# Antibody Fv variants against a Desulfovibrio HPt domain-containing protein

Target sequence: MVLNRHGAMQLLGLDADCYEELLNVMRGEVGEWLIFFQQADRCETEMLRARAHRLKSDAANIGAERVRHAARVLEQAIREKQQADEVEHFRRLLVQELRELERAIV

Starting Fv, numbered sequentially along each chain: VH: QVQLVESGGGLIQPGGSLRLSCAASGFTFSSYFMSWVRQAPGKGLEWVSVILVRGPTKYADSVKGRFTISRDNSKNTLYLQMNSLRAEDTAVYYCARVSKGYLFLDYWGQGTLVTVSS VL: QSALTQPPSASGSPGQSVTISCTGTSSDLVDGGRVSWYQQHPGKAPKLMIYEVFERASGVPDRFSGSKSGNTASLTVSGLQAEDEADYYCSSVILGLFRTVFGGGTKLTVL

The predicted pose of the binder on its target:
């Protein structure tokens, strides 16, 4: 799901007001994540892995399941040292999912 | 310029109560999460509590049930009500602003000392 | 015990570099968290130096840098100066919990 609110609230034990504050943090950050991952061919592999790893964690906390999956696949491809064209493919998919999330949390 | 000024510290006996205040200026107070952090003499930093923009609050386990964080946005003031004080609550108490986005503590007050002793 | 482990002390001579580590006791506290570093001189309030692992706060010299590898974050102070003698704390916030965790602190001595 682009955003599974009820699943995330149950996982973290959050009421609706706390969950909305969580989304507000994400609203403030998602544009910067898009910029970073759109330009990721210019950064070190460990920086790309670390940002993907943190995004995977944040996405899980808000119930952004599609972003979580795309971030996990990108991180795993980097850990497995897959070829540059495969890593690039997964980075582009993550950018697509981040755009969908941005629209859903406006 | 951002300023945070704590007040209300002092000497109190165990079991007593005290209310700390933090006067904020130089920013839109109502749009920021606000936090209390304490530091016992000669010890490290310990997070105490946070209050969010919409009202939710969180507390360290060591103070939960005894301390209450609150804010008055019309007075640009953060409060910490401390009840059932113990000797281990002796510390300098800092007011800190939580940044938007990444949740780091970007501005700190100079602190107010609370001493809990017989 | 703090959930973020720092060495209790570090030292270096003027002009040298020193690195202070910060490791989460749980496997994802640093790697999955928002990490920041604070400097505190004796008798003063803490001051933000580094946020989001490697971003310098406004006015912080570029000789302060942050990095991360797995569940360990590091603060590196290069070109040590006398005024760098202070206590340094890492912290982490996990999104959704809104709780800040501090490391135990590292006393940096400039020899």
């Amino acid at each position: 799901m682009v955003l599974n609110r009820h699943g995330a609230m149950q996982l973290l034990g959050l009421d609706a007001d706390c969950y909305e504050e969580l989304l507000n943090v994400m609203r403030g950050e998602v544009g910067e994540w898009l910029i970073f991952f759109q330009q990721a061919d210019r950064c070190e592999t460990e920086m790309l892995r670390a940002r993907a790893h943190r995004l995977k964690s944040d996405a899980a906390n808000i119930g952004a399941e599609r972003v979580r999956h795309a971030a996990r696949v990108l991180e795993q491809a980097i850990r497995e040292k897959q070829q540059a064209d495969e890593v690039e493919h997964f980075r582009r998919l993550l950018v697509q999912e981040l755009r969908e999330l941005e629209r859903a949390i406006v | 310029q951002v300023q945070l000024v704590e007040s209300g510290g002092g000497l109190i006996q165990p079991g007593g109560s005290l209310r700390l205040s933090c006067a904020a200026s130089g920013f839109t107070f109502s749009s920021y999460f606000m936090s209390w952090v304490r530091q016992a003499p000669g010890k490290g930093l310990e997070w105490v509590s946070v209050i969010l923009v919409r009202g939710p609050t969180k507390y360290a386990d060591s103070v939960k049930g005894r301390f209450t964080i609150s804010r008055d946005n019309s007075k640009n003031t953060l409060y910490l009500q401390m009840n059932s004080l113990r000797a281990e609550d002796t510390a300098v108490y800092y007011c800190a602003r939580v940044s938007k986005g990444y949740l780091f503590l970007d501005y700190w007050g100079q602190g107010t000392l609370v001493t809990v002793s017989s | 015990q703090s959930a973020l482990t720092q060495p209790p002390s570090a030292s270096g001579s003027p002009g040298q570099s020193v690195t202070i580590s910060c490791t989460g006791t749980s496997s994802d506290l640093v790697d999955g968290g928002r990490v920041s570093w604070y400097q505190q001189h004796p008798g003063k309030a803490p001051k933000l130096m580094i946020y989001e692992v490697f971003e310098r706060a406004s006015g912080v010299p570029d000789r302060f840098s942050g990095s991360k590898s797995g569940n360990t974050a590091s603060l590196t102070v290069s070109g040590l100066q006398a005024e760098d003698e202070a206590d340094y704390y890492c912290s982490s916030v996990i999104l959704g919990l809104f709780r800040t965790v501090f490391g135990g602190g590292t006393k940096l001595t400039v020899l």

All structures and binding effects described here are computed, and none has been measured.

## Heavy-chain F33->Y/L52->Y/V53->N

In the starting design, heavy-chain F33 packs against target E21 and V25, L52 lies against E21, and V53 hydrogen-bonds to E21 through its backbone. Changing all three gives a large predicted loss, and the baseline stays. The variant has no reliable pose, so its contacts are unknown. Larger, more polar groups may crowd the area around target E21, but no single change can be blamed.

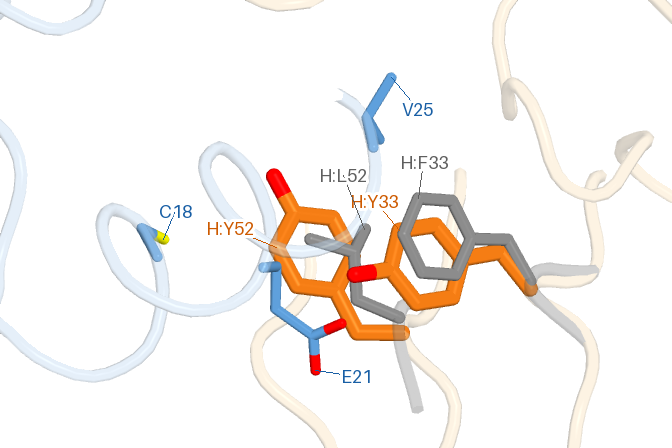
Heavy-chain F33->Y/L52->Y overlaid on the earlier pose near target C18, E21 and V25, with old side chains gray, new ones orange and target residues blue. Here and below, any dashes link polar atoms that lie close in one sampled model; the description keeps to bonds found in a majority of the models.

## Light-chain G96->P

Light-chain G96, in CDR-L3, only grazes target L12, L14 and L22. With proline, predicted binding is improved, and this variant becomes the baseline. P96 packs against target L22 and N61, and light-chain F98 reaches V25, although hydrogen bonds from light-chain D28 to target H53 and from L95 to N61 disappear. The ring probably adds nonpolar contact while stiffening the loop.

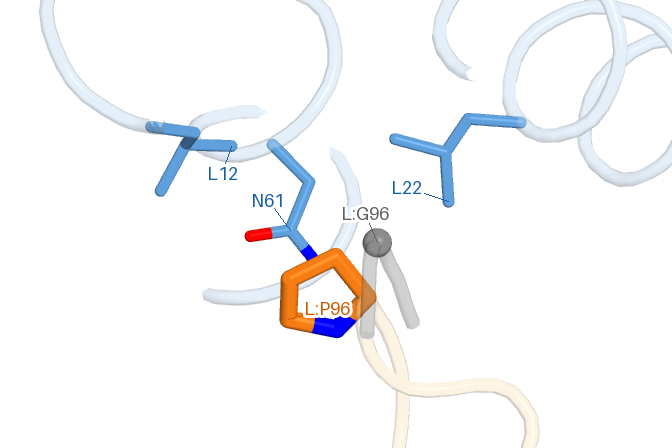
Light-chain G96->P with target L12, L22 and N61.

## Light-chain Y51->T

This framework tyrosine makes only marginal contact with target E32. Threonine is predicted to be neutral and is not kept. T51 has no persistent target contact, while light-chain S69 gains a hydrogen bond to target E46 and light-chain E52 loses a salt bridge to target R51. The tyrosine appears to contribute little.

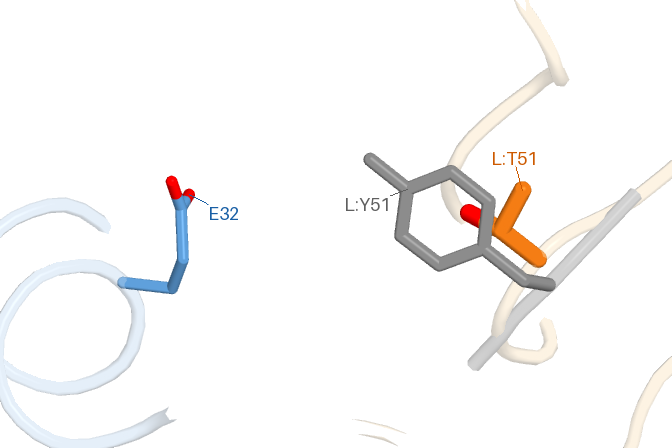
Light-chain Y51->T with target E32.

## Heavy-chain F33->W/G101->R/Y102->D

Heavy-chain F33 rests on target E21 and V25. In CDR-H3, G101 skims target V25, G28 and E29, while Y102 packs against E29, E32 and W33 and hydrogen-bonds to the two glutamates. The modelled interaction gets stronger, and all three changes are carried forward.

Heavy-chain W33 keeps the packing and adds a hydrogen bond to target E21. R101 forms a salt bridge with target E32 and a hydrogen bond to the G28 backbone. D102 pairs with target R54, though it sits close to the like charges of E29 and E32. Better charge matching is a plausible explanation, but the individual contributions are not separated.

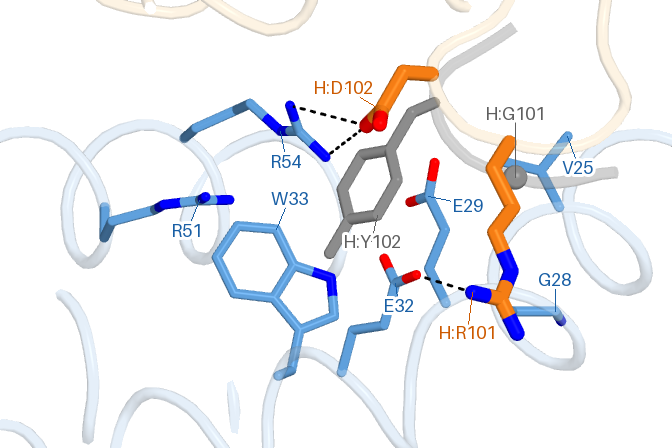
Heavy-chain G101->R/Y102->D with target V25, G28, E29, E32, W33, R51 and R54.

## Heavy-chain V53->I

Heavy-chain V53, in CDR-H2, contacts target E21 through a backbone hydrogen bond. Isoleucine leaves predicted binding unchanged, so valine stays. The bond persists, as expected of a main-chain contact when one beta-branched residue replaces another.

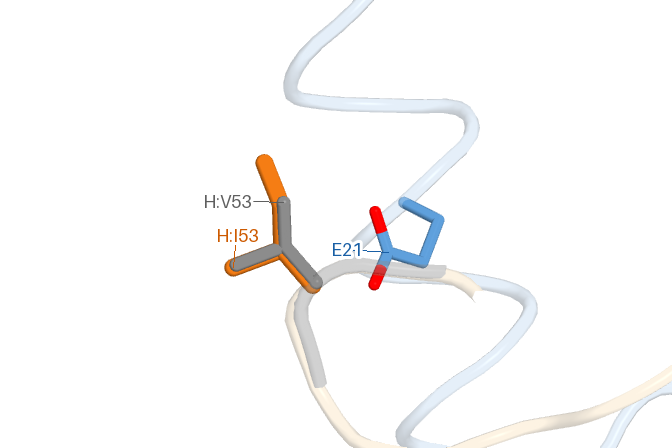
Heavy-chain V53->I with target E21.

## Light-chain L95->V

Light-chain L95 packs against target L22. Shortening it produces neither a predicted gain nor a loss, and the baseline stands. V95 only brushes target L22 and N61, while light-chain P96 loses contact with L22 and F98 with E21. This packing seems dispensable in the current design.

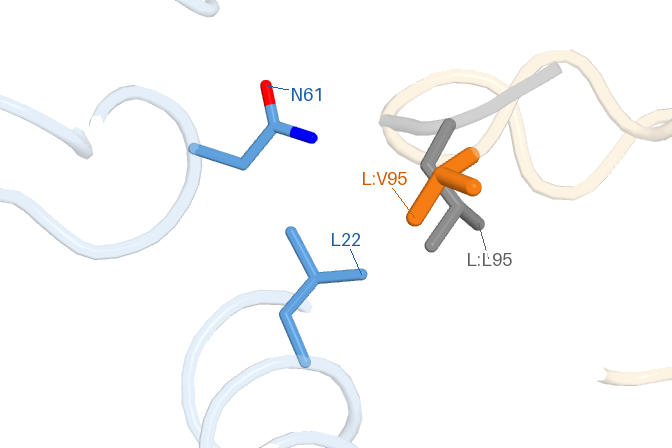
Light-chain L95->V with target L22 and N61.

## Light-chain G32->D/E55->K/L95->V

Light-chain G32, in CDR-L1, lightly touches target H53 and R54. E55 has no lasting target contact, and L95 lies against target L22. Together the changes are predicted to be beneficial, and all enter the baseline.

D32 hydrogen-bonds to target H53 and S57, the light-chain G33 backbone bonds to target R54, and F98 reaches L14. Light-chain R34 loses its salt bridge to target E29. K55 remains out of steady contact, and V95 was neutral alone. The aspartate's polar contacts are therefore the likeliest explanation, although a longer-range effect of the charge reversal cannot be excluded.

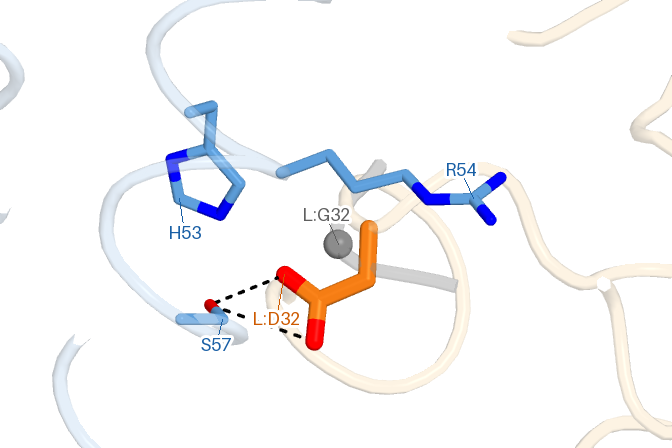
Light-chain G32->D with target H53, R54 and S57.

## Heavy-chain V53->P/R54->L and light-chain D31->E

Heavy-chain V53 and R54 both make backbone hydrogen bonds to target E21, and R54 also packs along D17, E20 and E21 and pairs with D17. Light-chain D31 forms salt bridges with target R49 and R79 and rests on H53. Predicted binding is sharply reduced, and the variant is dropped. No pose is dependable. Proline lacks a backbone NH, leucine cannot form a salt bridge, and glutamate moves the charge outward, so any of them could be responsible.

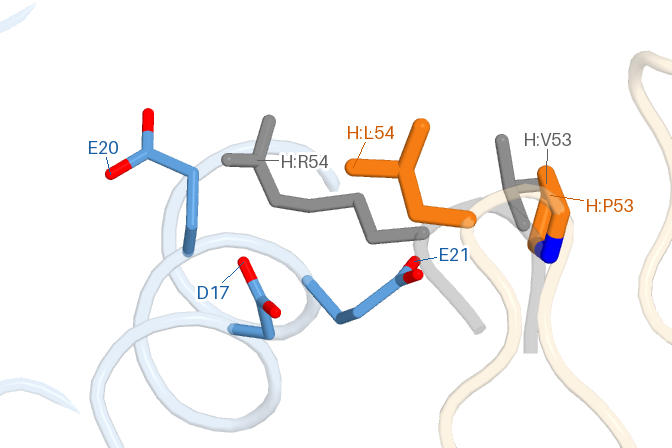
Heavy-chain V53->P/R54->L overlaid on the earlier pose, with target D17, E20 and E21.

## Heavy-chain P56->V and light-chain D28->S/R34->K

Heavy-chain P56 packs against target D17 and C18. Light-chain D28 hydrogen-bonds to target H53, while R34 lies against target R54 and pairs with D58. The combination is predicted to be strongly deleterious and is discarded. With the pose uncertain, contacts cannot explain the loss. Lysine keeps the charge but may not reproduce arginine's flat packing surface, and removing proline may loosen CDR-H2.

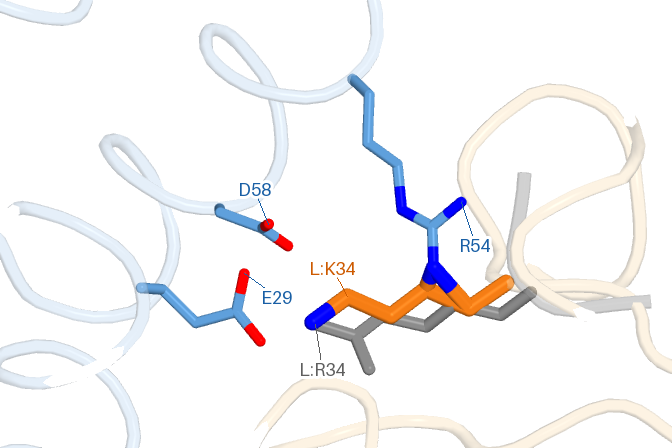
Light-chain R34->K with target E29, R54 and D58.

## Heavy-chain V53->I

On the updated baseline, heavy-chain V53 still makes its backbone hydrogen bond to target E21. Isoleucine is again predicted to be neutral and is not adopted. The bond survives, suggesting that the extra carbon adds nothing useful in either background.

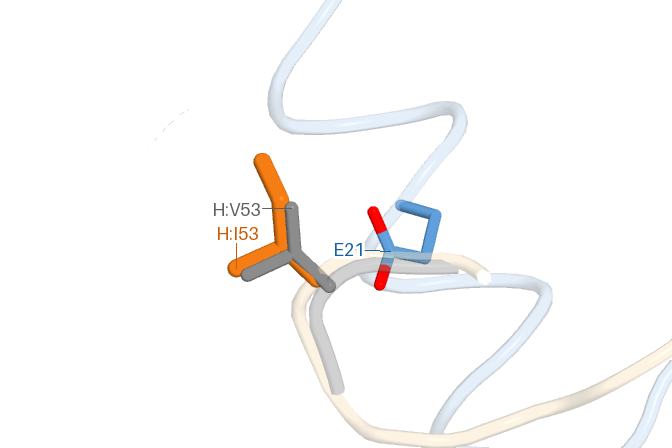
Heavy-chain V53->I beside target E21.

## Heavy-chain W33->K and light-chain D31->H/V95->F

Heavy-chain W33 covers target E21 and V25 and hydrogen-bonds to E21. Light-chain D31 pairs with target R49 and R79, and V95 grazes L22 and N61. The modelled interaction gets much weaker, so the baseline is retained.

K33 forms a salt bridge with target E21 but gives up V25. H31 hydrogen-bonds to target H53 but loses the arginine pairings, and light-chain D32 releases S57. F95 packs against target L22, V25, M26 and N61. The new contacts apparently do not compensate for those lost, though the bulkier F95 could itself disturb the fit.

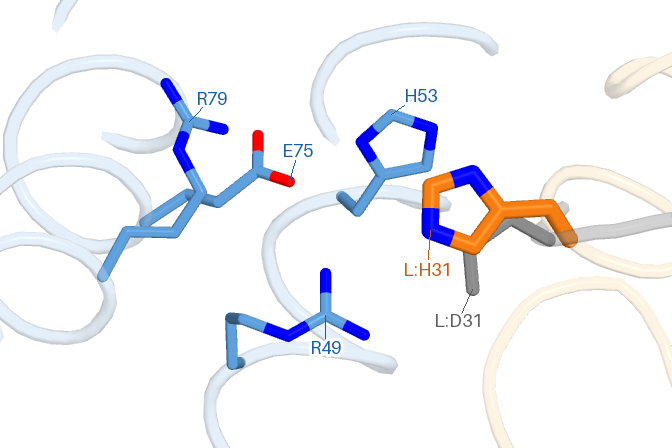
Light-chain D31->H with target R49, H53, E75 and R79.

## Heavy-chain V53->H and light-chain E52->L/F54->L

Heavy-chain V53 holds its backbone bond to target E21. In CDR-L2, E52 barely reaches target R51 and R54, and F54 brushes M47. A large predicted loss follows, and none of the changes is kept. The variant cannot be placed reliably, and the modest original contacts do not explain so large an effect. Altered loop shape or the removal of an acid near the target's arginines might contribute.

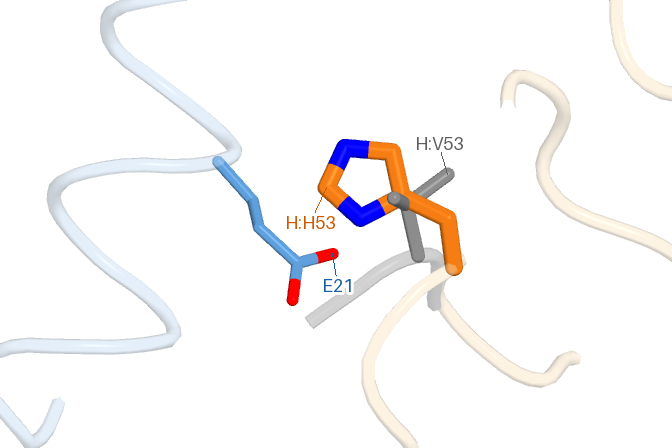
Heavy-chain V53->H with target E21.

## Heavy-chain R54->K and light-chain D28->G/F98->D

Heavy-chain R54 spans target D17, E20 and E21, with a salt bridge to D17. Light-chain D28 bonds to target H53, and F98 packs against L14, C18 and L22. Predicted binding is greatly reduced, and the baseline stays. K54 retains only the E21 contacts, while G28 and D98 make no stable target contact. Placing a carboxylate by a nonpolar patch and losing the D17 pairing are both plausible costs.

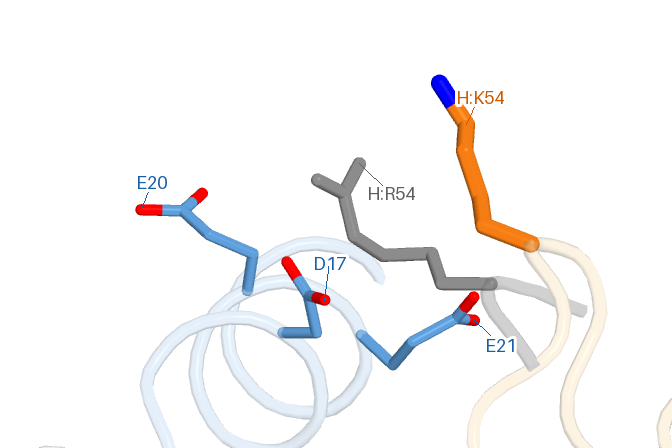
Heavy-chain R54->K with target D17, E20 and E21.

## Heavy-chain V53->N and light-chain D31->N/D32->Y

Heavy-chain V53 bonds to target E21 through its backbone. Light-chain D31 pairs with target R49 and R79, and D32 hydrogen-bonds to H53 and S57. This set brings a large predicted loss and is set aside. No trustworthy pose emerges. Removing both acids probably weakens attraction to this basic surface, but N53, which also appeared in the first variant, may share responsibility.

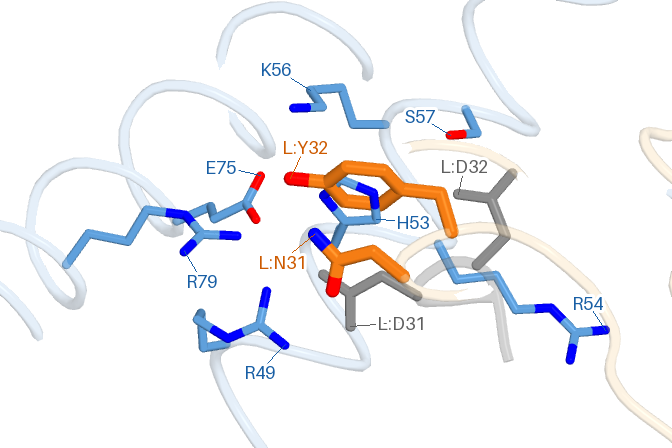
Light-chain D31->N/D32->Y overlaid on the earlier pose, with target R49, H53, R54, K56, S57, E75 and R79.

## Heavy-chain W33->F/D102->Y and light-chain P96->A

Heavy-chain W33 packs on target E21 and V25 and hydrogen-bonds to E21, while D102 pairs with target R54. Light-chain P96 now rests on target L12 and N61. Predicted binding is reduced, so the baseline holds.

F33 keeps the packing without the hydrogen bond. Y102 exchanges the salt bridge for contacts with target E29 and E32, and A96 touches the same residues as proline. Light-chain D31 also loses target R79. Lost polar contacts or a more flexible CDR-L3 could account for the decline.

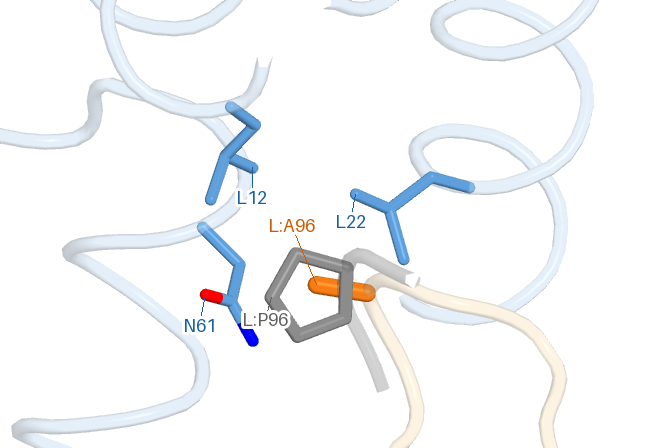
Light-chain P96->A with target L12, L22 and N61.

## The resulting design

Best design overall: VH: QVQLVESGGGLIQPGGSLRLSCAASGFTFSSYWMSWVRQAPGKGLEWVSVILVRGPTKYADSVKGRFTISRDNSKNTLYLQMNSLRAEDTAVYYCARVSKRDLFLDYWGQGTLVTVSS VL: QSALTQPPSASGSPGQSVTISCTGTSSDLVDDGRVSWYQQHPGKAPKLMIYEVFKRASGVPDRFSGSKSGNTASLTVSGLQAEDEADYYCSSVIVPLFRTVFGGGTKLTVL

It carries heavy-chain F33->W/G101->R/Y102->D and light-chain G32->D/E55->K/L95->V/G96->P. Predicted binding is greatly improved over the start, and the interface is modelled with confidence.

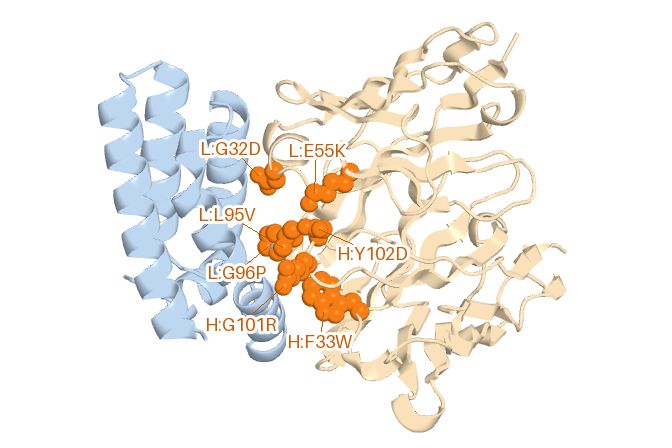
The final complex, with the target pale blue, the binder pale orange and side chains that differ from the start as orange spheres.

## What the predictions favor against this target

On the target's acidic stretch from D17 to E32, the predictions favor hydrogen-bond donors with broad packing surfaces: heavy-chain W33 over target E21 and V25, R54 at D17, and R101 at G28 and E32. The basic surface suits acids, with light-chain D31 at target R49 and R79, D28 and D32 around H53, and heavy-chain D102 at target R54. Light-chain R34 supplies a partner for target D58.

The nonpolar patch of target L12, L14, C18 and L22 suits light-chain P96 and F98. Only the proline's predicted benefit is isolated, and the other preferences are inferred from combined changes.

Valine and isoleucine serve equally at heavy-chain 53, as do leucine and valine at light-chain 95. The predictions argue against removing the CDR-L1 acids, charging light-chain 98, or assuming that lysine can replace an interface arginine. Every variant with asparagine, proline or histidine at heavy-chain 53 also fares poorly, though always alongside other changes.